# Side-chain changes in a minibinder for a YaeQ family protein

The target was a YaeQ family protein from Luteimonas.

Target sequence: MAANATVVKAELQVSDMDRHYYATHNLTLAQHPSETDLRLMVRLVAFALYADDRLEFGRGLGDEDEPALYRRAYTGETELWIDIGQPDETRIKKASARAGQVVVINYGGRASDIWWEKIGSALTRLKNLTVLALPEDAIEALPEIGERGMRLNALIQDRELQLMGDRGSVAMRPVERMVPR

Starting binder: MKKLTKEELAKARKLFEEALQELEDEGIPLNPLAVYKKIAAKLSPKAAFRYGYAANEMMIEYLKERR

All structures and outcomes here were computed, and none was measured in an assay.

## 1. Positions 57 and 67

With E to Q at position 57 and R to Q at position 67, the binder's predicted affinity rose. On binder helix 3, E57 had only grazed target Q13 and T24, whereas Q57 hydrogen-bonded to T24. In the binder's tail, Q67 kept the arginine's hydrogen bond to the target H20 backbone. An amide can both donate and accept hydrogen bonds, which may have suited T24, but neither mutation was tested alone. Both were carried forward.

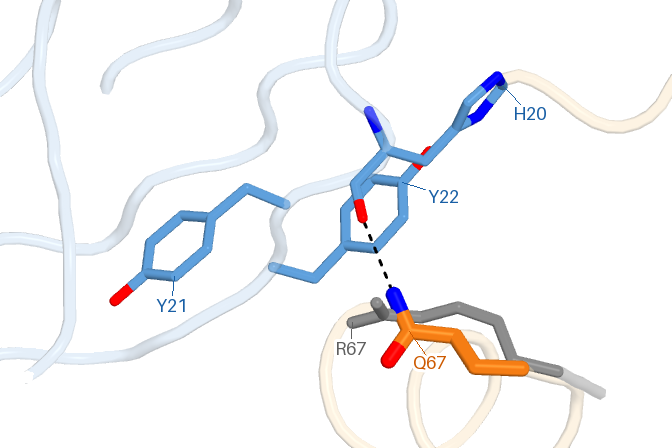
R to Q at position 67 near target H20, Y21 and Y22, with the old side chain gray, the new one orange and target residues blue. These views use one predicted model apiece and draw its polar contacts as dashes; the text goes by what most predictions agree on, which may be fewer bonds.

## 2. Position 63

The mutant with L to S at position 63 lost much predicted strength against the best design so far. L63, late in binder helix 3, had rested against target Y22, and the mutant could not be placed reliably on the target. Serine was probably too small and polar to cover the ring. Leucine stayed.

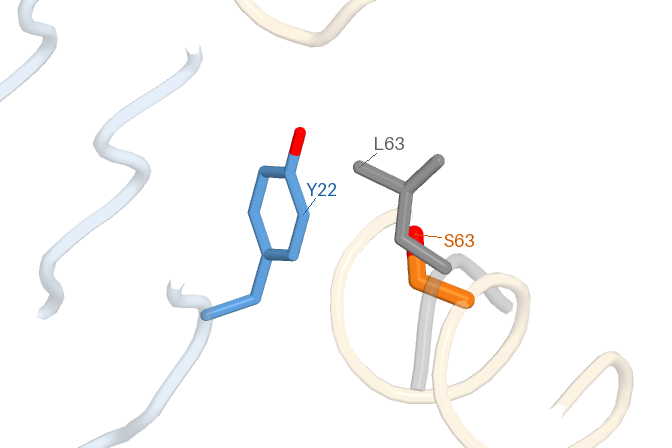
L to S at position 63, with target Y22.

## 3. Positions 33, 49 and 53

When L to M at position 33, F to I at position 49 and Y to N at position 53 were introduced, predicted binding declined steeply. Binder L33, on helix 2, had touched target L155 and Q162. On helix 3, F49 had covered target R151 and M164 to D166, while Y53 had lain against target E11, Q13, R151 and L152. The mutant had no dependable bound structure and was dropped. Losing both rings may have hollowed out the interface, though no single mutation could be blamed.

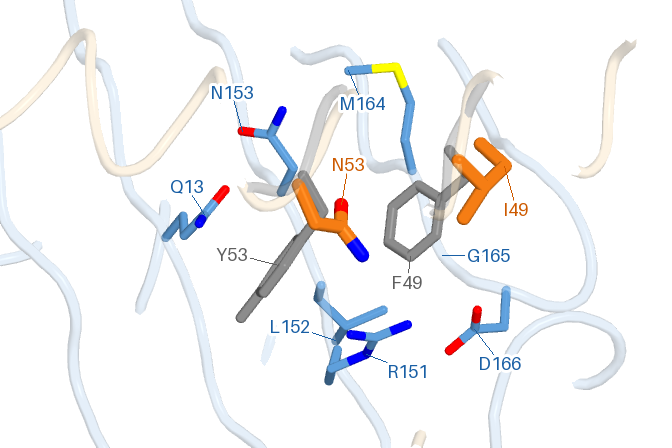
Y to N at position 53 and F to I at position 49, overlaid on the earlier design's pose, near target Q13, R151 and M164.

## 4. Position 64

K to R at position 64 seemed to help predicted binding. On binder helix 3, K64 had simply leaned on target Y22. R64 kept that contact, reached target A23, hydrogen-bonded to the Y22 backbone and formed a salt bridge with target D53. Both side chains are positive, so the gain probably came from arginine's longer reach and broad, hydrogen-bonding tip. It was kept.

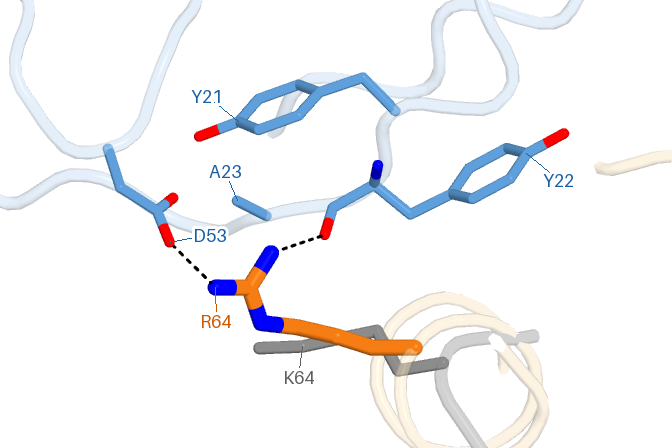
K to R at position 64, with target Y21, Y22, A23 and D53.

## 5. Positions 4, 5 and 53

Owing to L to F at position 4, T to S at position 5 and Y to W at position 53, the modelled complex strengthened. In the binder's opening loop, F4 reached target R151, which leucine had not, while position 5 stayed clear of the target. Binder W53 gave up tyrosine's hydrogen bonds to target E11, kept the backbone bond to Q13 and gained one to the L152 backbone. Aromatic rings pack well against arginine, and both new rings touched target R151, but their contributions could not be separated. All three mutations were adopted.

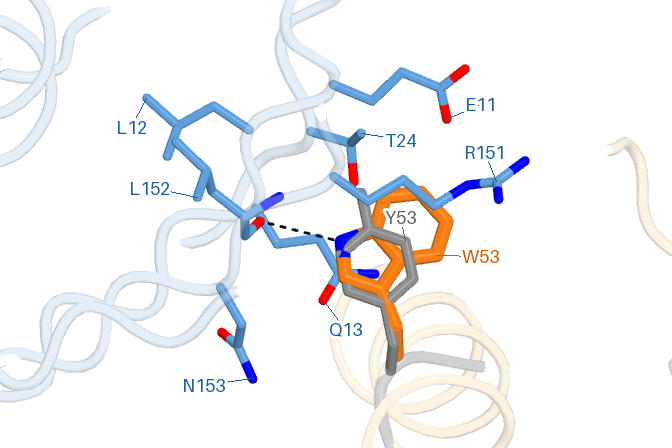
Y to W at position 53 among target E11, Q13, T24, R151 and L152.

## 6. Positions 2 and 64

With K to S at position 2 and R to K at position 64, predicted affinity fell sharply. Binder S2 kept the backbone hydrogen bond to target R151. Binder K64 only brushed target Y22, losing the hydrogen bond and the salt bridge to target D53. This agreed with mutant 4, although the serine may have added to the drop. Neither was kept.

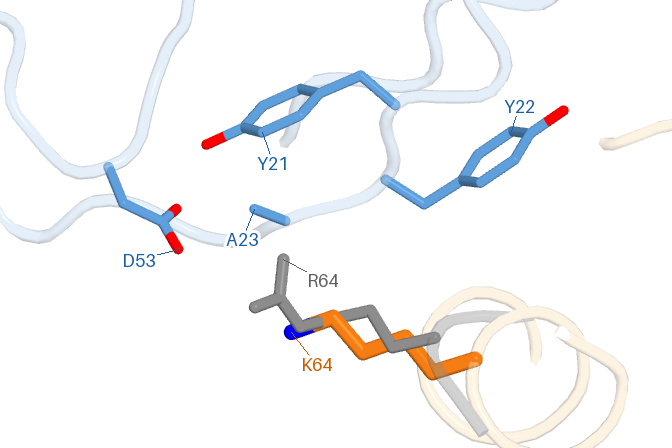
R to K at position 64, with target Y21, Y22, A23 and D53.

## 7. Positions 20, 64 and 67

The mutant with L to V at position 20, R to K at position 64 and Q to R at position 67 lost predicted strength against the best design so far. Position 20, on binder helix 1, lay outside the interface with either residue. Binder K64 again missed target D53, and R67 lost glutamine's hold on target H20 and Y22. The looser end of the binder plausibly explained the decline, and the mutant was set aside.

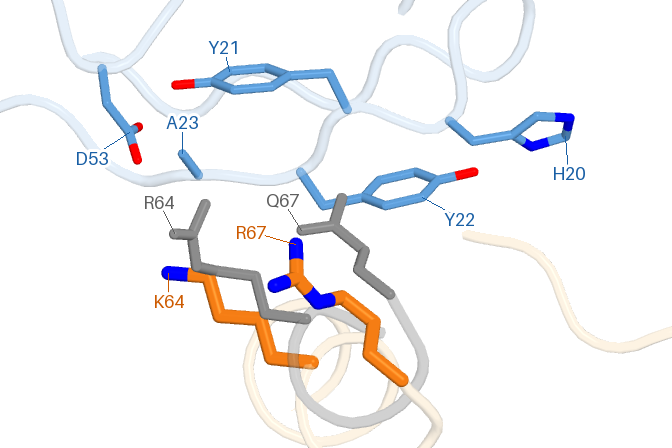
R to K at position 64 and Q to R at position 67, near target H20, Y22 and D53.

## 8. Positions 33, 60 and 67

When L to V at position 33, I to V at position 60 and Q to N at position 67 were introduced, predicted binding declined greatly. Binder L33 had met target L155, I60 on helix 3 had fitted against target Q13, Y22 and A23, and Q67 had reached target H20 and Y22. No trustworthy pose remained. Each replacement was one carbon smaller, so several small gaps may have added up. All were discarded.

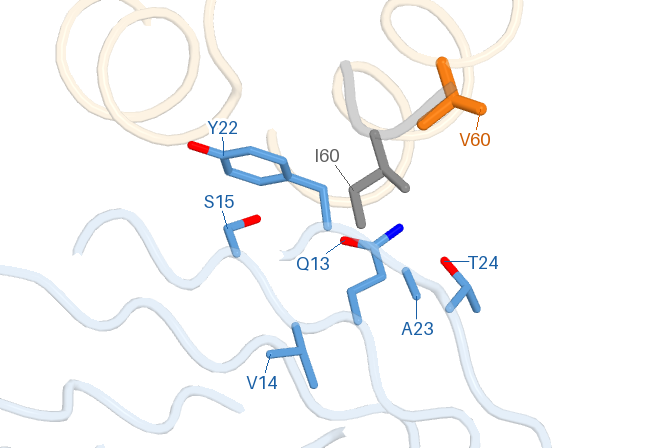
I to V at position 60, near target Q13, Y22 and A23.

## 9. Positions 4, 49 and 63

Together, F to L at position 4, F to Y at position 49 and L to P at position 63 seemed to hurt predicted binding badly. Binder F4 and F49 had both touched target R151, and L63 had touched target Y22, but the mutant's placement was too uncertain to assign contacts. Proline disrupts helical hydrogen bonding, making it a suspect, though not a proven cause. The best design so far stood.

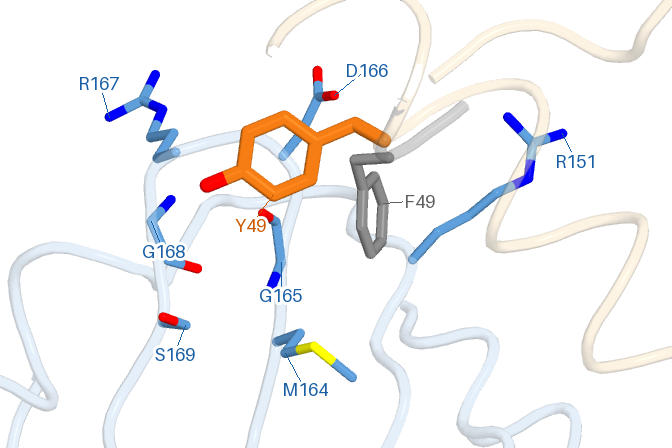
F to Y at position 49, overlaid on the earlier design's pose, near target R151 and M164 to S169.

## 10. Positions 16, 28 and 37

Owing to F to K at position 16, I to K at position 28 and K to R at position 37, the modelled complex grew stronger. Binder positions 16, on helix 1, and 28, in a loop, had no lasting target contact before or after. On helix 2, R37 came just within reach of target Q162. Nearby, binder N31 gained a hydrogen bond to target Q157, P32 shifted from target M17 to Y22, and L33 reached M17, while binder N56 let go of target Q13. The effect may have been indirect, since the mutated residues' own contacts explained little. All three were carried forward.

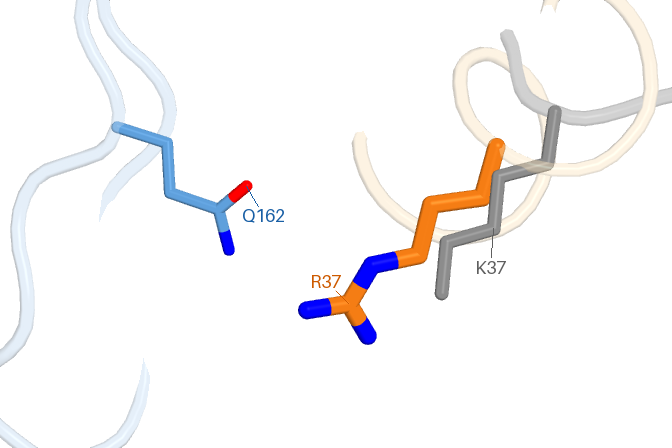
K to R at position 37, with target Q162.

## 11. Position 63

With L to F at position 63, predicted affinity fell. The ring still lay against target Y22, but binder N31 and L33 lost target Q157, even as binder N56 regained target Q13. The extra bulk may have nudged the binder out of place. With mutant 2, this suggested that a medium-sized hydrophobic residue fitted best, and leucine remained.

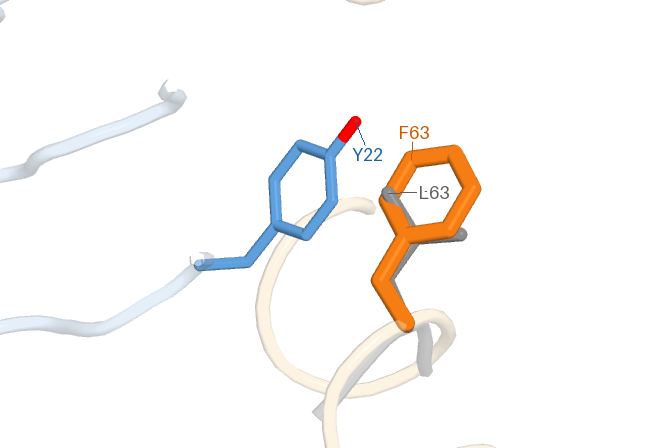
L to F at position 63, with target Y22.

## 12. Positions 2, 33 and 49

The mutant with K to G at position 2, L to F at position 33 and F to Y at position 49 was predicted to bind far more weakly than the best design so far. Binder G2 kept its backbone bond to target R151, F33 additionally touched target Q162, and Y49 added a hydrogen bond to the R151 backbone. However, binder N31 and W53 lost their hydrogen bonds to target Q157 and L152, respectively. Larger side chains may have gained local contacts at the expense of the overall fit. The mutant was dropped.

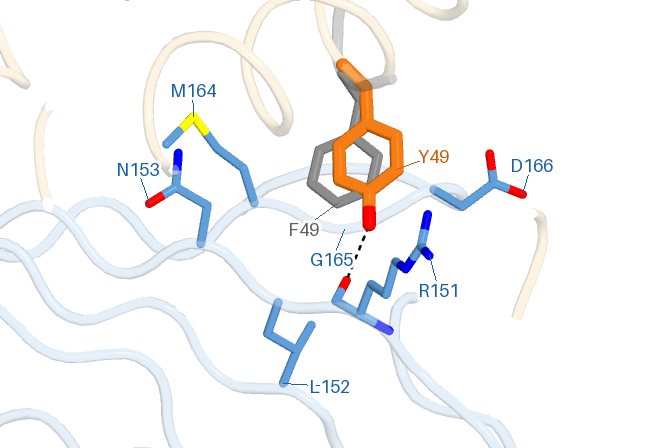
F to Y at position 49, near target R151, L152 and M164 to D166.

## 13. Position 60

When I to M at position 60 was introduced, predicted binding declined severely. Binder M60 touched the same target residues, Q13, Y22 and A23, yet binder N31, Y36 and R64 lost contact with target Q157, L155 and A23, respectively. Isoleucine's compact, branched shape probably filled the site better than a long, flexible chain, and it was retained.

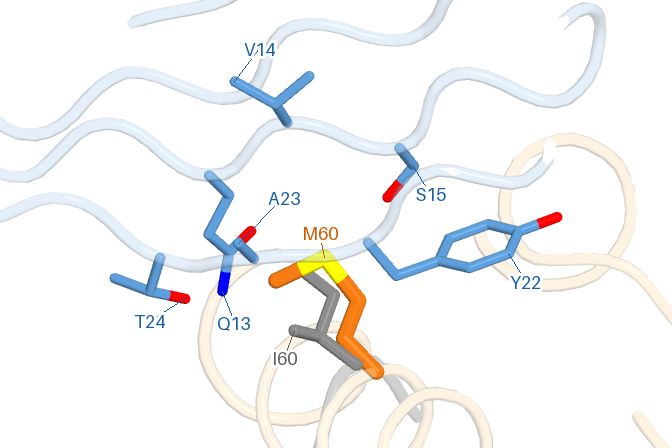
I to M at position 60, near target Q13, Y22 and A23.

## 14. Positions 33, 37 and 57

The combination of L to F at position 33, R to K at position 37 and Q to R at position 57 seemed very harmful to predicted binding. Binder F33 kept leucine's partners, and K37 hydrogen-bonded to target Q162. But binder R57 lost glutamine's hydrogen bonds to target Q13 and T24, and binder N31 and N56 lost theirs to target Q157 and N153. These polar losses may have outweighed the gain. None of the mutations was kept.

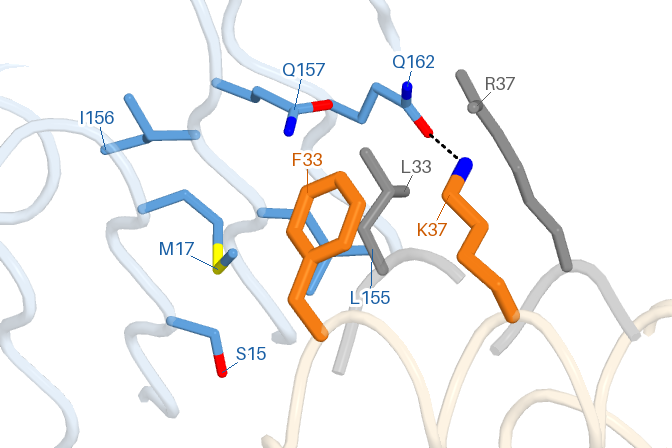
L to F at position 33 and R to K at position 37, near target M17, L155, Q157 and Q162.

## 15. Positions 36 and 37

Owing to Y to W at position 36 and R to Y at position 37, the modelled complex weakened. On binder helix 2, W36 kept tyrosine's contacts with target L155 and M164 and added N153. Binder Y37 packed against target Q162 and hydrogen-bonded to it. The contacts did not explain the decline, and the mutant was set aside.

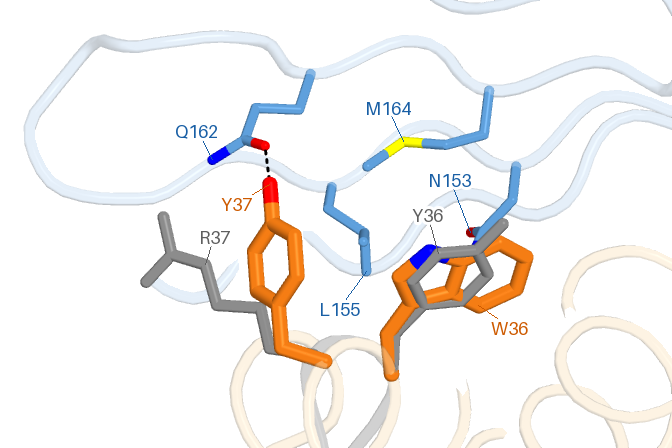
Y to W at position 36 and R to Y at position 37, with target N153, L155, Q162 and M164.

## 16. Position 53

With W to R at position 53, predicted affinity fell steeply. Binder R53 formed a salt bridge with target E11 and kept hydrogen bonds to Q13 and L152, but brought positive charge close to target R151. Binder K2 also lost its bond to R151. Repulsion and the loss of a broad ring probably outweighed the salt bridge, so tryptophan stayed.

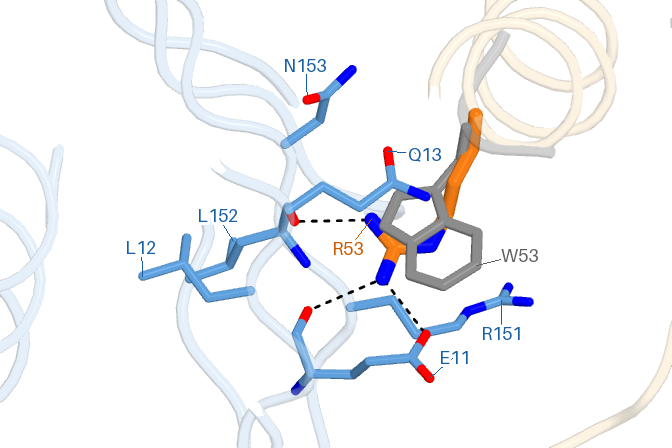
W to R at position 53 among target E11, Q13, R151 and L152.

## The final design

Mutant 10 was best overall, with far better predicted binding than the start and a confidently modelled interface. It combined the mutations of mutants 1, 4, 5 and 10.

Final binder: MKKFSKEELAKARKLKEEALQELEDEGKPLNPLAVYRKIAAKLSPKAAFRYGWAANQMMIEYLRERQ

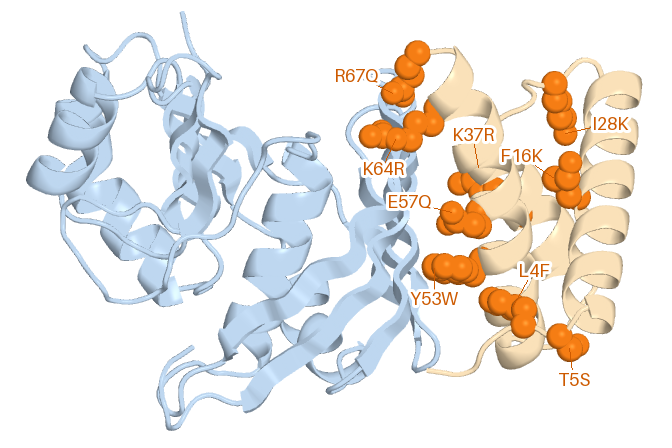
The final complex, with the target pale blue, the binder pale orange and side chains that differ from the start as orange spheres.

## What the predictions favored

Binder helix 3 carried most of the interface. The clearest preferences, from single mutations, were tryptophan over arginine at position 53 beside target R151, isoleucine at 60 and leucine at 63 against target Y22, and arginine at 64 reaching target D53.

Evidence from combined mutations was less certain. It favored phenylalanine at binder positions 4 and 49 near target R151, leucine at 33 and tyrosine at 36 against target L155, and glutamine at 57 and 67 for hydrogen bonds to target T24 and the H20 backbone.

The predictions argued against further positive charge beside target R151, lysine at binder position 64, and changes in size or shape at 60 and 63. Added contacts alone were a poor guide, as larger side chains often gained them while predicted binding fell.